# Reshaping a minibinder for a MarR family regulator

The binder covers a surface with two parts: a helical patch with exposed prolines, and neighboring strands joined by a loop rich in positive charge. This surface belongs to a DNA-binding MarR family transcriptional regulator from Amycolatopsis.

Target sequence: MSSERAELVERILGGSRALSTETVMFHTAIAERSGLSAVESKVADYLARFGPQTPKALSQLSGLAPASITALIDRLVDKGIVARKPHPEDRRKVLIEIDGAMMASAAPMWDHLVRRVREACEGYSDVELETVLRFLADATAITHESTELITKNQGTPRDR

The starting design is a minibinder of 78 residues in four helices: MSRSEMLRKMKEYGFDDYAWMIEALEEEGASEEEIKKEIESLKEFAEELKKEVEEDGSPESEEDKEFVEFFLRYLESQ

The two are predicted to dock like this:
């Protein structure tokens, strides 16, 4: 690997950490404005982005234990953020659905970020945007995998 | 009727998601008050399901109707 390429990779790693920090700060600010904990806000965001989910799916998506997600869903229901609904194709299944009025009231908090990101994208070619998409997908998968390794707590390897 | 019997009936009727949420609390050692609160929190969902089943009116909905009547009656007995 050339010195110039190695330096570019290190800058990508540094940029990824900087973005992660700002993303955490942004979600924390939204949670505080909404009266939600950071975890509650993250689950509400999942539901806003991906639509209604079963409690098991939320546990898998969030990495929260079943009891933790159950208690969290309760708190969100009590706050009027979500509701439990029968699944349209199998009413014996439970769907957790974000409240439409809550989505509408939260949307303005995202307006500036979304607009400025769209503006920033105008400075890129389609080929460059496709490259960014590919990196974001890779980084997301790598980060998820790395998180799973930590939360599963493999312990000290036996044969070092 | 005990909670164990109620959970068993939920599963027999195919309402495993309800049972799953309550059993998760039991496995984590939640207090009886927390578990009772969780069971009670499912009341609004059961009322919504009751409305759907009554509007359906089909023979295929009879088991769901039986479950909803059972569950709401269980809640009132608590």
């Amino acid at each position: 690997m050339s010195s110039e390429r190695a330096e570019l990779v290190e800058r990508i790693l540094g940029g990824s950490r900087a973005l992660s920090t700002e993303t955490v700060m942004f979600h924390t600010a939204i949670a505080e404005r909404s009266g939600l904990s950071a975890v509650e806000s993250k689950v509400a965001d999942y539901l806003a982005r991906f639509g209604p989910q079963t409690p098991k799916a939320l546990s898998q998506l969030s990495g929260l234990a079943p009891a933790s997600i159950t208690a969290l869903i309760d708190r969100l229901v009590d706050k009027g953020i979500v509701a439990r609904k029968p699944h349209p194709e199998d009413r014996r299944k439970v769907l957790i659905e974000i409240d439409g009025a809550m989505m509408a009231s939260a949307a303005p908090m995202w307006d500036h970020l979304v607009r400025r990101v769209r503006e920033a994208c105008e400075g890129y070619s389609d080929v460059e945007l496709e490259t960014v998409l590919r990196f974001l997908a890779d980084a997301t998968a790598i980060t998820h995998e790395s998180t799973e390794l930590i939360t599963k707590n493999q312990g000290t390897p036996r044969d070092r | 009727m005990s909670r164990s019997e109620m959970l068993r009936k939920m599963k027999e009727y195919g309402f495993d998601d309800y049972a799953w949420m309550i059993e998760a609390l039991e496995e984590e050692g939640a207090s009886e008050e927390e578990i009772k609160k969780e069971i009670e929190s499912l009341k609004e969902f059961a009322e919504e399901l009751k409305k759907e089943v009554e509007e359906d009116g089909s023979p295929e909905s009879e088991e769901d109707k039986e479950f909803v009547e059972f569950f709401l009656r269980y809640l009132e007995s608590q």

Every structure and outcome here comes from a prediction of the complex, and none from a laboratory measurement.

Binder helix 2 lies across target P55, P66 and T70 and reaches V94. Helix 3 runs past target D74, R84 and P86, while acidic residues in helices 3 and 4 meet the target's loop at R91 and R92. Each candidate makes one or more changes to the parent, the best binder design so far.

1. With A24→V in helix 2 and E38→K in helix 3, the candidate ranks about level with the starting design. Valine keeps alanine's contacts with target P66 and A67 and adds T70. Glutamate 38 pairs with target R84 but sits near the like-charged D74, and lysine reverses that arrangement, plausibly trading one repulsion for another. Neither change is kept.

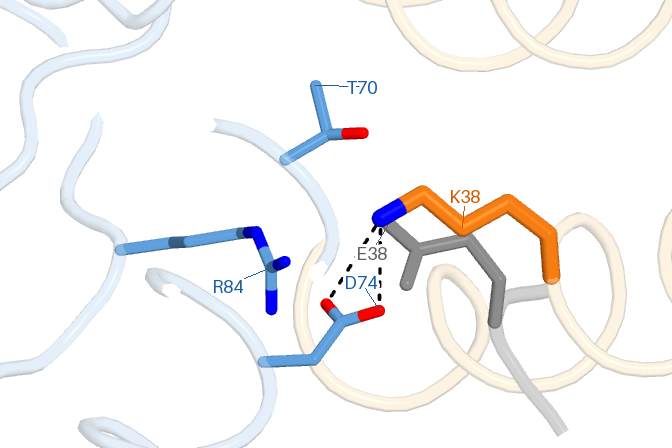
E38→K beside target T70, D74 and R84, with the old side chain in gray, the new one in orange and target residues in blue. The close-ups each come from a single predicted structure, whose polar contacts are dashed; the text goes by what most predictions agree on, which may be fewer bonds.

2. F45→W and L49→V, both in helix 3, are disfavored by the calculation. In the parent, F45 rests on target R84, K85, P86 and V94, and L49 touches target R91. The candidate has no reliable placement on the target, and the effects of the two changes cannot be separated here.

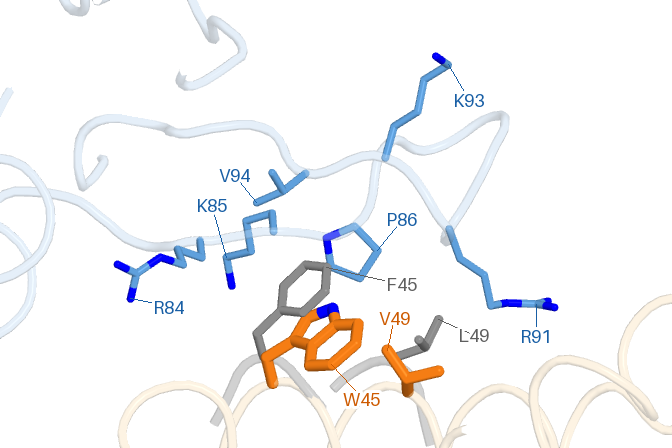
F45→W and L49→V near target R84, K85, P86, R91 and V94.

3. Combining L25→Q in helix 2 with S41→Y in helix 3 leaves predicted affinity essentially unchanged. Glutamine touches target T70 as leucine does, and tyrosine lies against target R84, which serine only grazes. The added contact brings no net gain, so the starting design remains the parent.

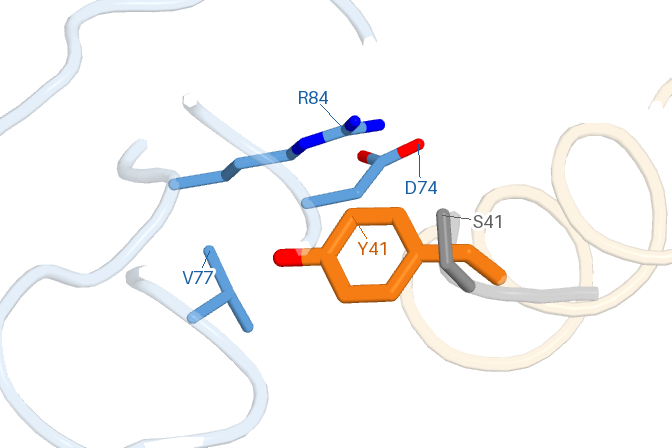
S41→Y near target D74, V77 and R84.

4. G14→A, in the loop after helix 1, is paired with F45→W, and the candidate ranks lower. Glycine only brushes target R92 in the parent, and the new side chains cannot be placed with confidence. Both candidates containing W45 fall behind, which suggests that its larger ring fits poorly against the target's strands, although neither tests it alone.

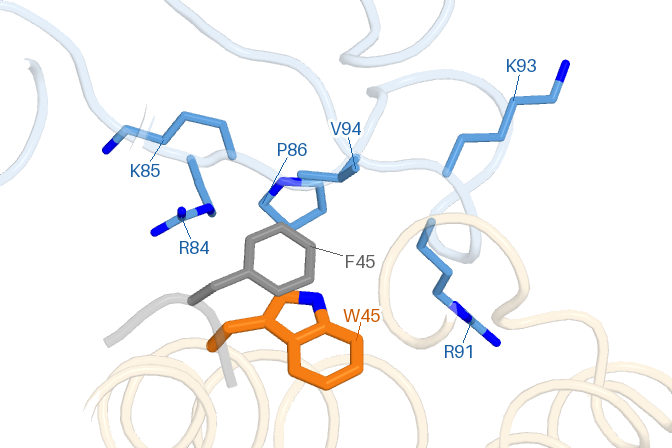
F45→W beside target R84, K85, P86 and V94.

5. With L42→F and L49→V in helix 3, the candidate comes out far ahead in the prediction. Valine touches target P86 as well as R91, while phenylalanine gives up leucine's contact with target R84 and finds no stable replacement. Elsewhere, binder Y18 gains packing and a hydrogen bond with target R84, and binder E52 forms a salt bridge with target R91. The pair may let the helices settle better, though neither change can take the credit alone. This candidate becomes the parent, and its valine makes W45 the likelier problem in candidate 2.

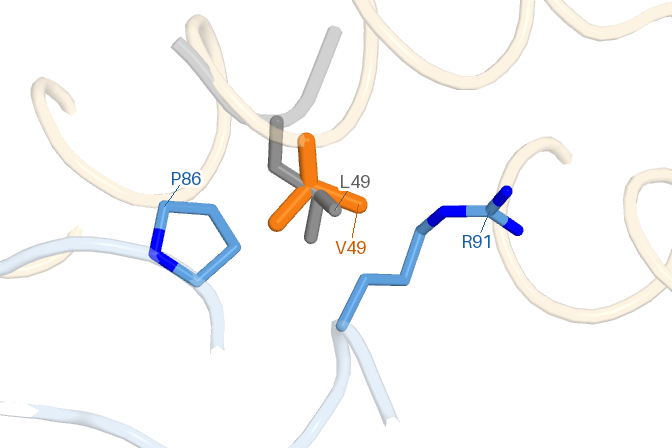
L49→V beside target P86 and R91.

6. Predicted affinity decreases with F15→W, in the loop after helix 1. Tryptophan keeps the contact with target R92 and also reaches R91. However, binder Y18 loses its hydrogen bond and packing with target R84, which binder F42 now touches. The bulkier ring may shift the interface in a way that its extra reach does not repay.

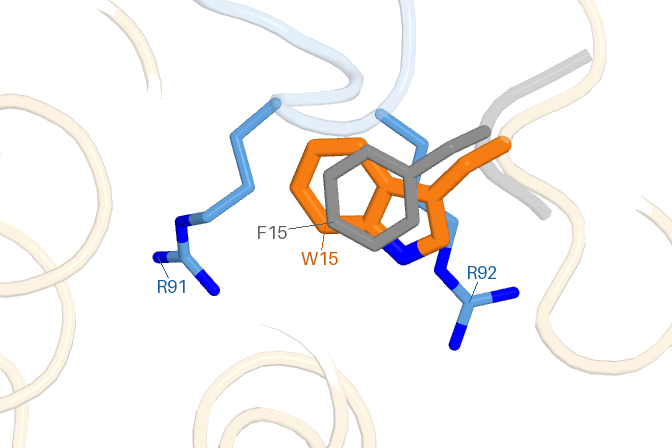
F15→W beside target R91 and R92.

7. D17→L and W20→V in helix 2 rank far lower. The parent's D17 hydrogen-bonds to the backbone of target V94, and its W20 spreads over target P55, K56, S59, P66 and I69. Leucine cannot make that bond and valine offers much less surface, so either could explain why the calculation finds no convincing arrangement.

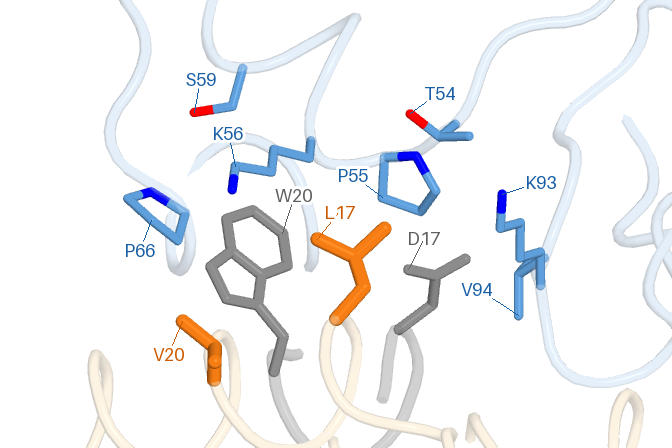
D17→L and W20→V near target P55, K56, S59, P66 and V94.

8. V49→W, in helix 3, is strongly disfavored by the calculation. Valine fits against target P86 and R91, whereas the tryptophan version has no dependable docking position. The large ring is probably too much for this space.

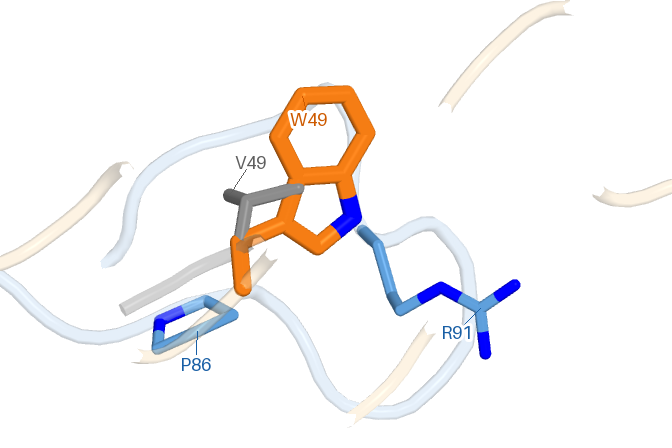
V49→W beside target P86 and R91.

9. V49→I, at the same position, comes out far behind in the prediction. Isoleucine still touches target R91 but loses P86. Binder E52 also leaves target P86, and binder Y18 loses its hold on target R84. Isoleucine is only one carbon larger than valine, and the original leucine misses P86 too, so the fit here appears very sensitive to size.

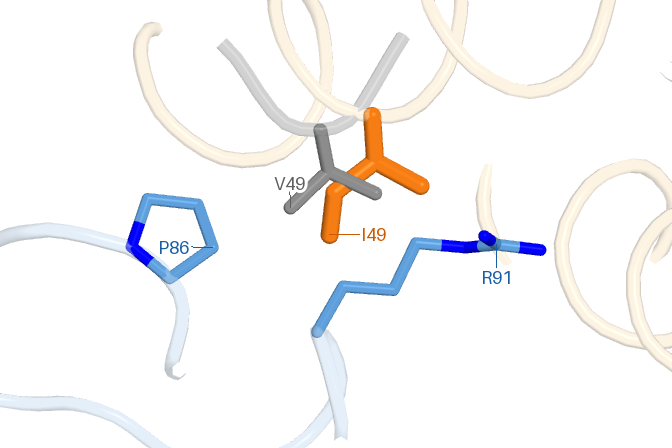
V49→I beside target P86 and R91.

10. With F15→L in the first loop and D64→T in helix 4, predicted affinity decreases sharply. In the parent, F15 lies against target R92, and D64 forms salt bridges with target R91 and R92. The candidate's placement is uncertain. Losing a negative charge beside the arginines is a plausible cause, but losing the aromatic ring may matter too.

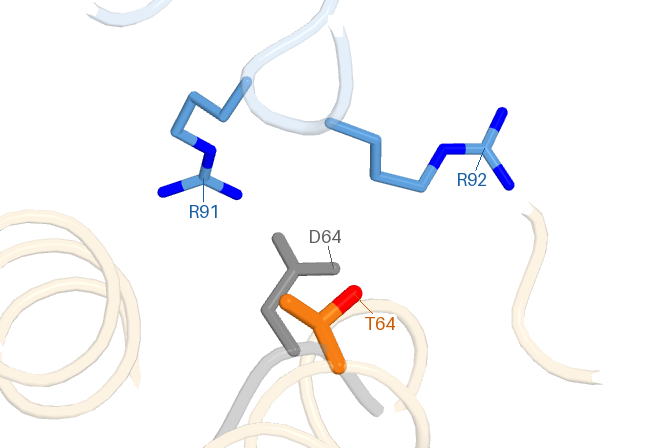
D64→T beside target R91 and R92.

11. On its own, D17→L in helix 2 ranks far lower. Aspartate accepts a hydrogen bond from the backbone of target V94, and with leucine no trustworthy complex emerges. The change is therefore damaging even with binder W20 intact, probably because a polar backbone group on the target's strand loses its partner.

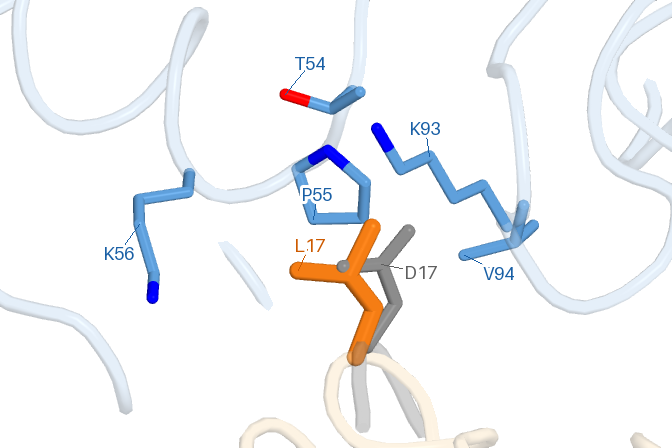
D17→L near target P55, K56, K93 and V94.

12. The calculation strongly disfavors M21→F in helix 2 together with E52→I in helix 3. The parent's flexible methionine sits against target P55 and T70, while its glutamate touches target P86 and pairs with R91. A rigid ring may crowd the first site, and isoleucine removes the charge at the second, but the modelled complex is too uncertain to tell which matters.

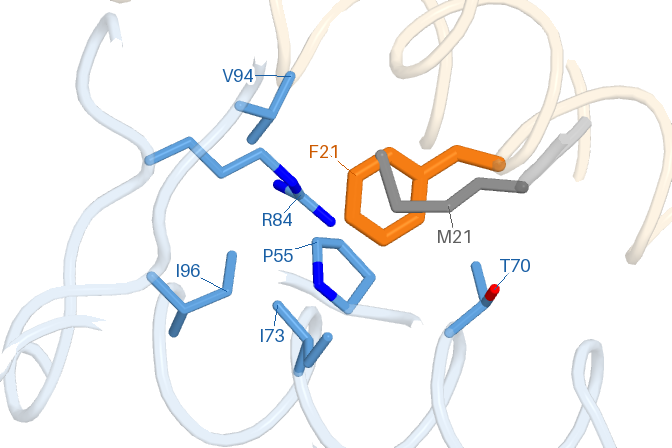
M21→F among target P55, T70, I73, R84, V94 and I96.

13. With E38→H in helix 3, predicted affinity increases. Histidine gives up glutamate's salt bridge to target R84 and its contact with T70, but it packs against target D74 and hydrogen-bonds to it. Replacing repulsion with a bond probably helps, and a largely neutral histidine would avoid the conflict with R84 that lysine meets in candidate 1. Binder F42 replaces Y18 against target R84, as in candidate 6, so that exchange need not be harmful. Binder S61 also loses a hydrogen bond to target R91. H38 joins F42 and V49 in the new parent.

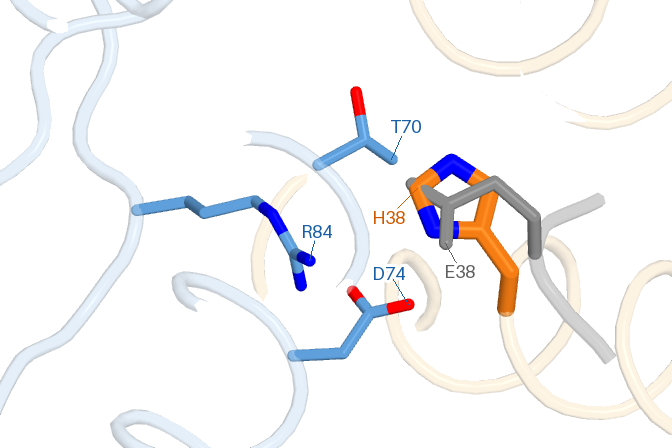
E38→H beside target T70, D74 and R84.

14. D17→P and E28→W in helix 2, F42→I in helix 3 and S61→V in helix 4 together come out far behind in the prediction. In the parent, these positions meet target V94, A67, R84 and, faintly, R91, in that order. The new contacts cannot be read reliably. Proline is a reasonable suspect because it removes aspartate's hydrogen bond, but any of the four changes could contribute.

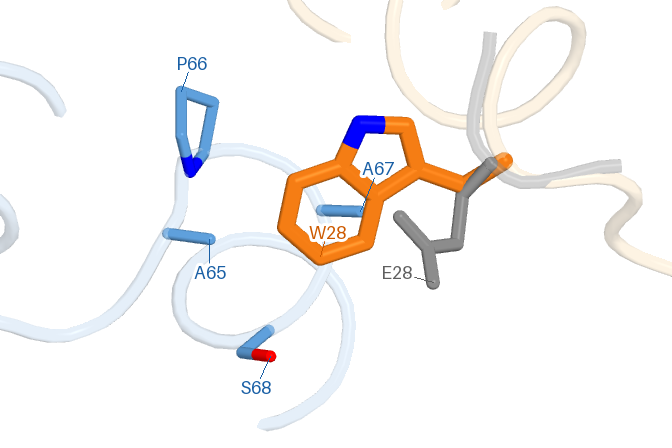
E28→W near target A65, P66, A67 and S68, with the candidate laid onto the parent's pose.

15. The candidate carrying Y13→Q in helix 1 and V49→R in helix 3 ranks far lower. Position 13 keeps its hydrogen bond to target R92, which uses the binder's backbone. Arginine loses valine's contact with target P86 and brings a positive charge close to target R91. Binder F45 also loses target V94, and binder E48 loses target K85 and P86. The bulk and charge of R49 are the likelier cause.

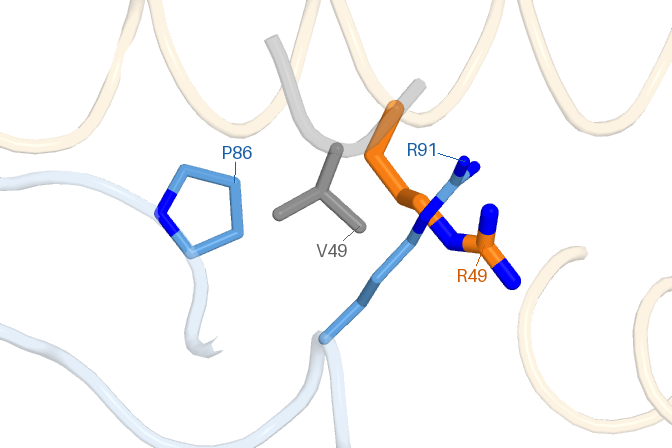
V49→R beside target P86 and R91.

16. W20→F and L25→M in helix 2 bring a large decrease in predicted affinity. Methionine preserves leucine's contact with target T70. Phenylalanine still covers target P55, K56 and P66 but no longer reaches I69. Tryptophan's larger ring may be important, though this modest contact difference does not fully explain the size of the drop.

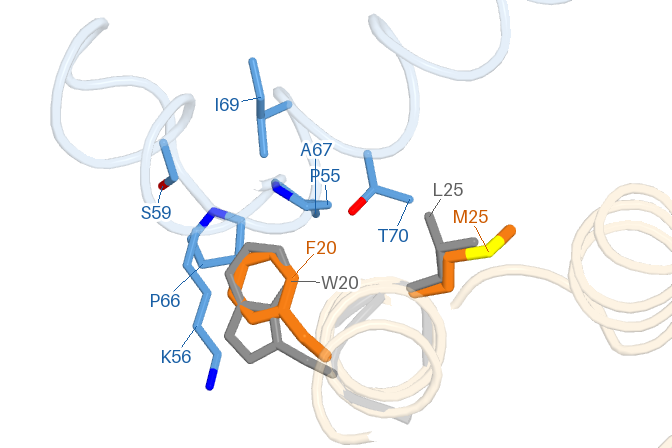
W20→F and L25→M near target P55, K56, P66, I69 and T70.

17. Y18→Q and E28→D in helix 2, with E52→Q and V53→A in helix 3, are favored by the calculation. D28 and Q52 retain the contacts with target A67 and P86, respectively, while Q18 and A53 only skim target V94 and R91, where their predecessors pack. Binder F42 gains target V94, and binder S61 recovers its hydrogen bond to target R91. Meanwhile, binder E48 loses its salt bridge to target K85, and binder D64 packs less closely against the target's loop. These mixed shifts offer no clear explanation, and all four changes are carried forward together.

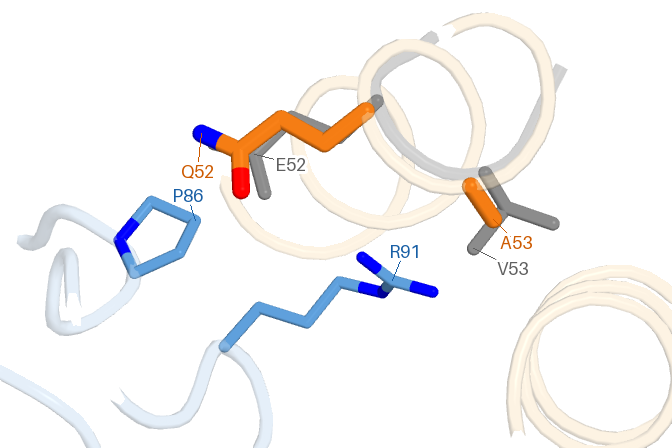
E52→Q and V53→A beside target P86 and R91.

Candidate 17 is the best design overall, ranking far above the start with a confidently predicted interface. It carries Y18→Q, E28→D, E38→H, L42→F, L49→V, E52→Q and V53→A.

Final sequence: MSRSEMLRKMKEYGFDDQAWMIEALEEDGASEEEIKKHIESFKEFAEEVKKQAEEDGSPESEEDKEFVEFFLRYLESQ

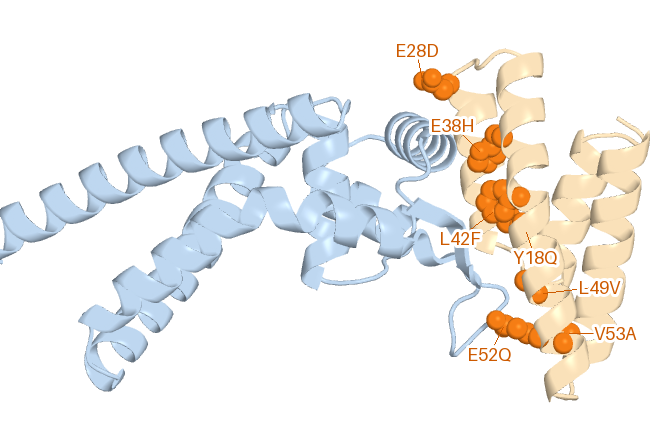
The whole final complex, with the target in pale blue, the binder in pale orange and side chains that differ from the start as orange spheres.

So what does this target want from a binder? Along helix 2, the predictions favor an aspartate at 17 to bond with the backbone of target V94, and they strongly disfavor leucine there. They also favor designs that keep a broad tryptophan at 20 and a flexible methionine at 21 over the target's helical patch, although both are changed only alongside other positions.

Along helix 3, they favor histidine at 38 as a hydrogen-bonding partner for target D74, at a site where either full charge has a like-charged neighbor. Phenylalanine at 45 covers the target's strands, and phenylalanine at 42 with a compact valine at 49 is a favored pair. Larger side chains at 49, even isoleucine, are best avoided, as is tryptophan at 15 and probably at 45. Around target R91 and R92, the favored designs keep the binder's acidic D56, E63 and D64 and add no positive charge.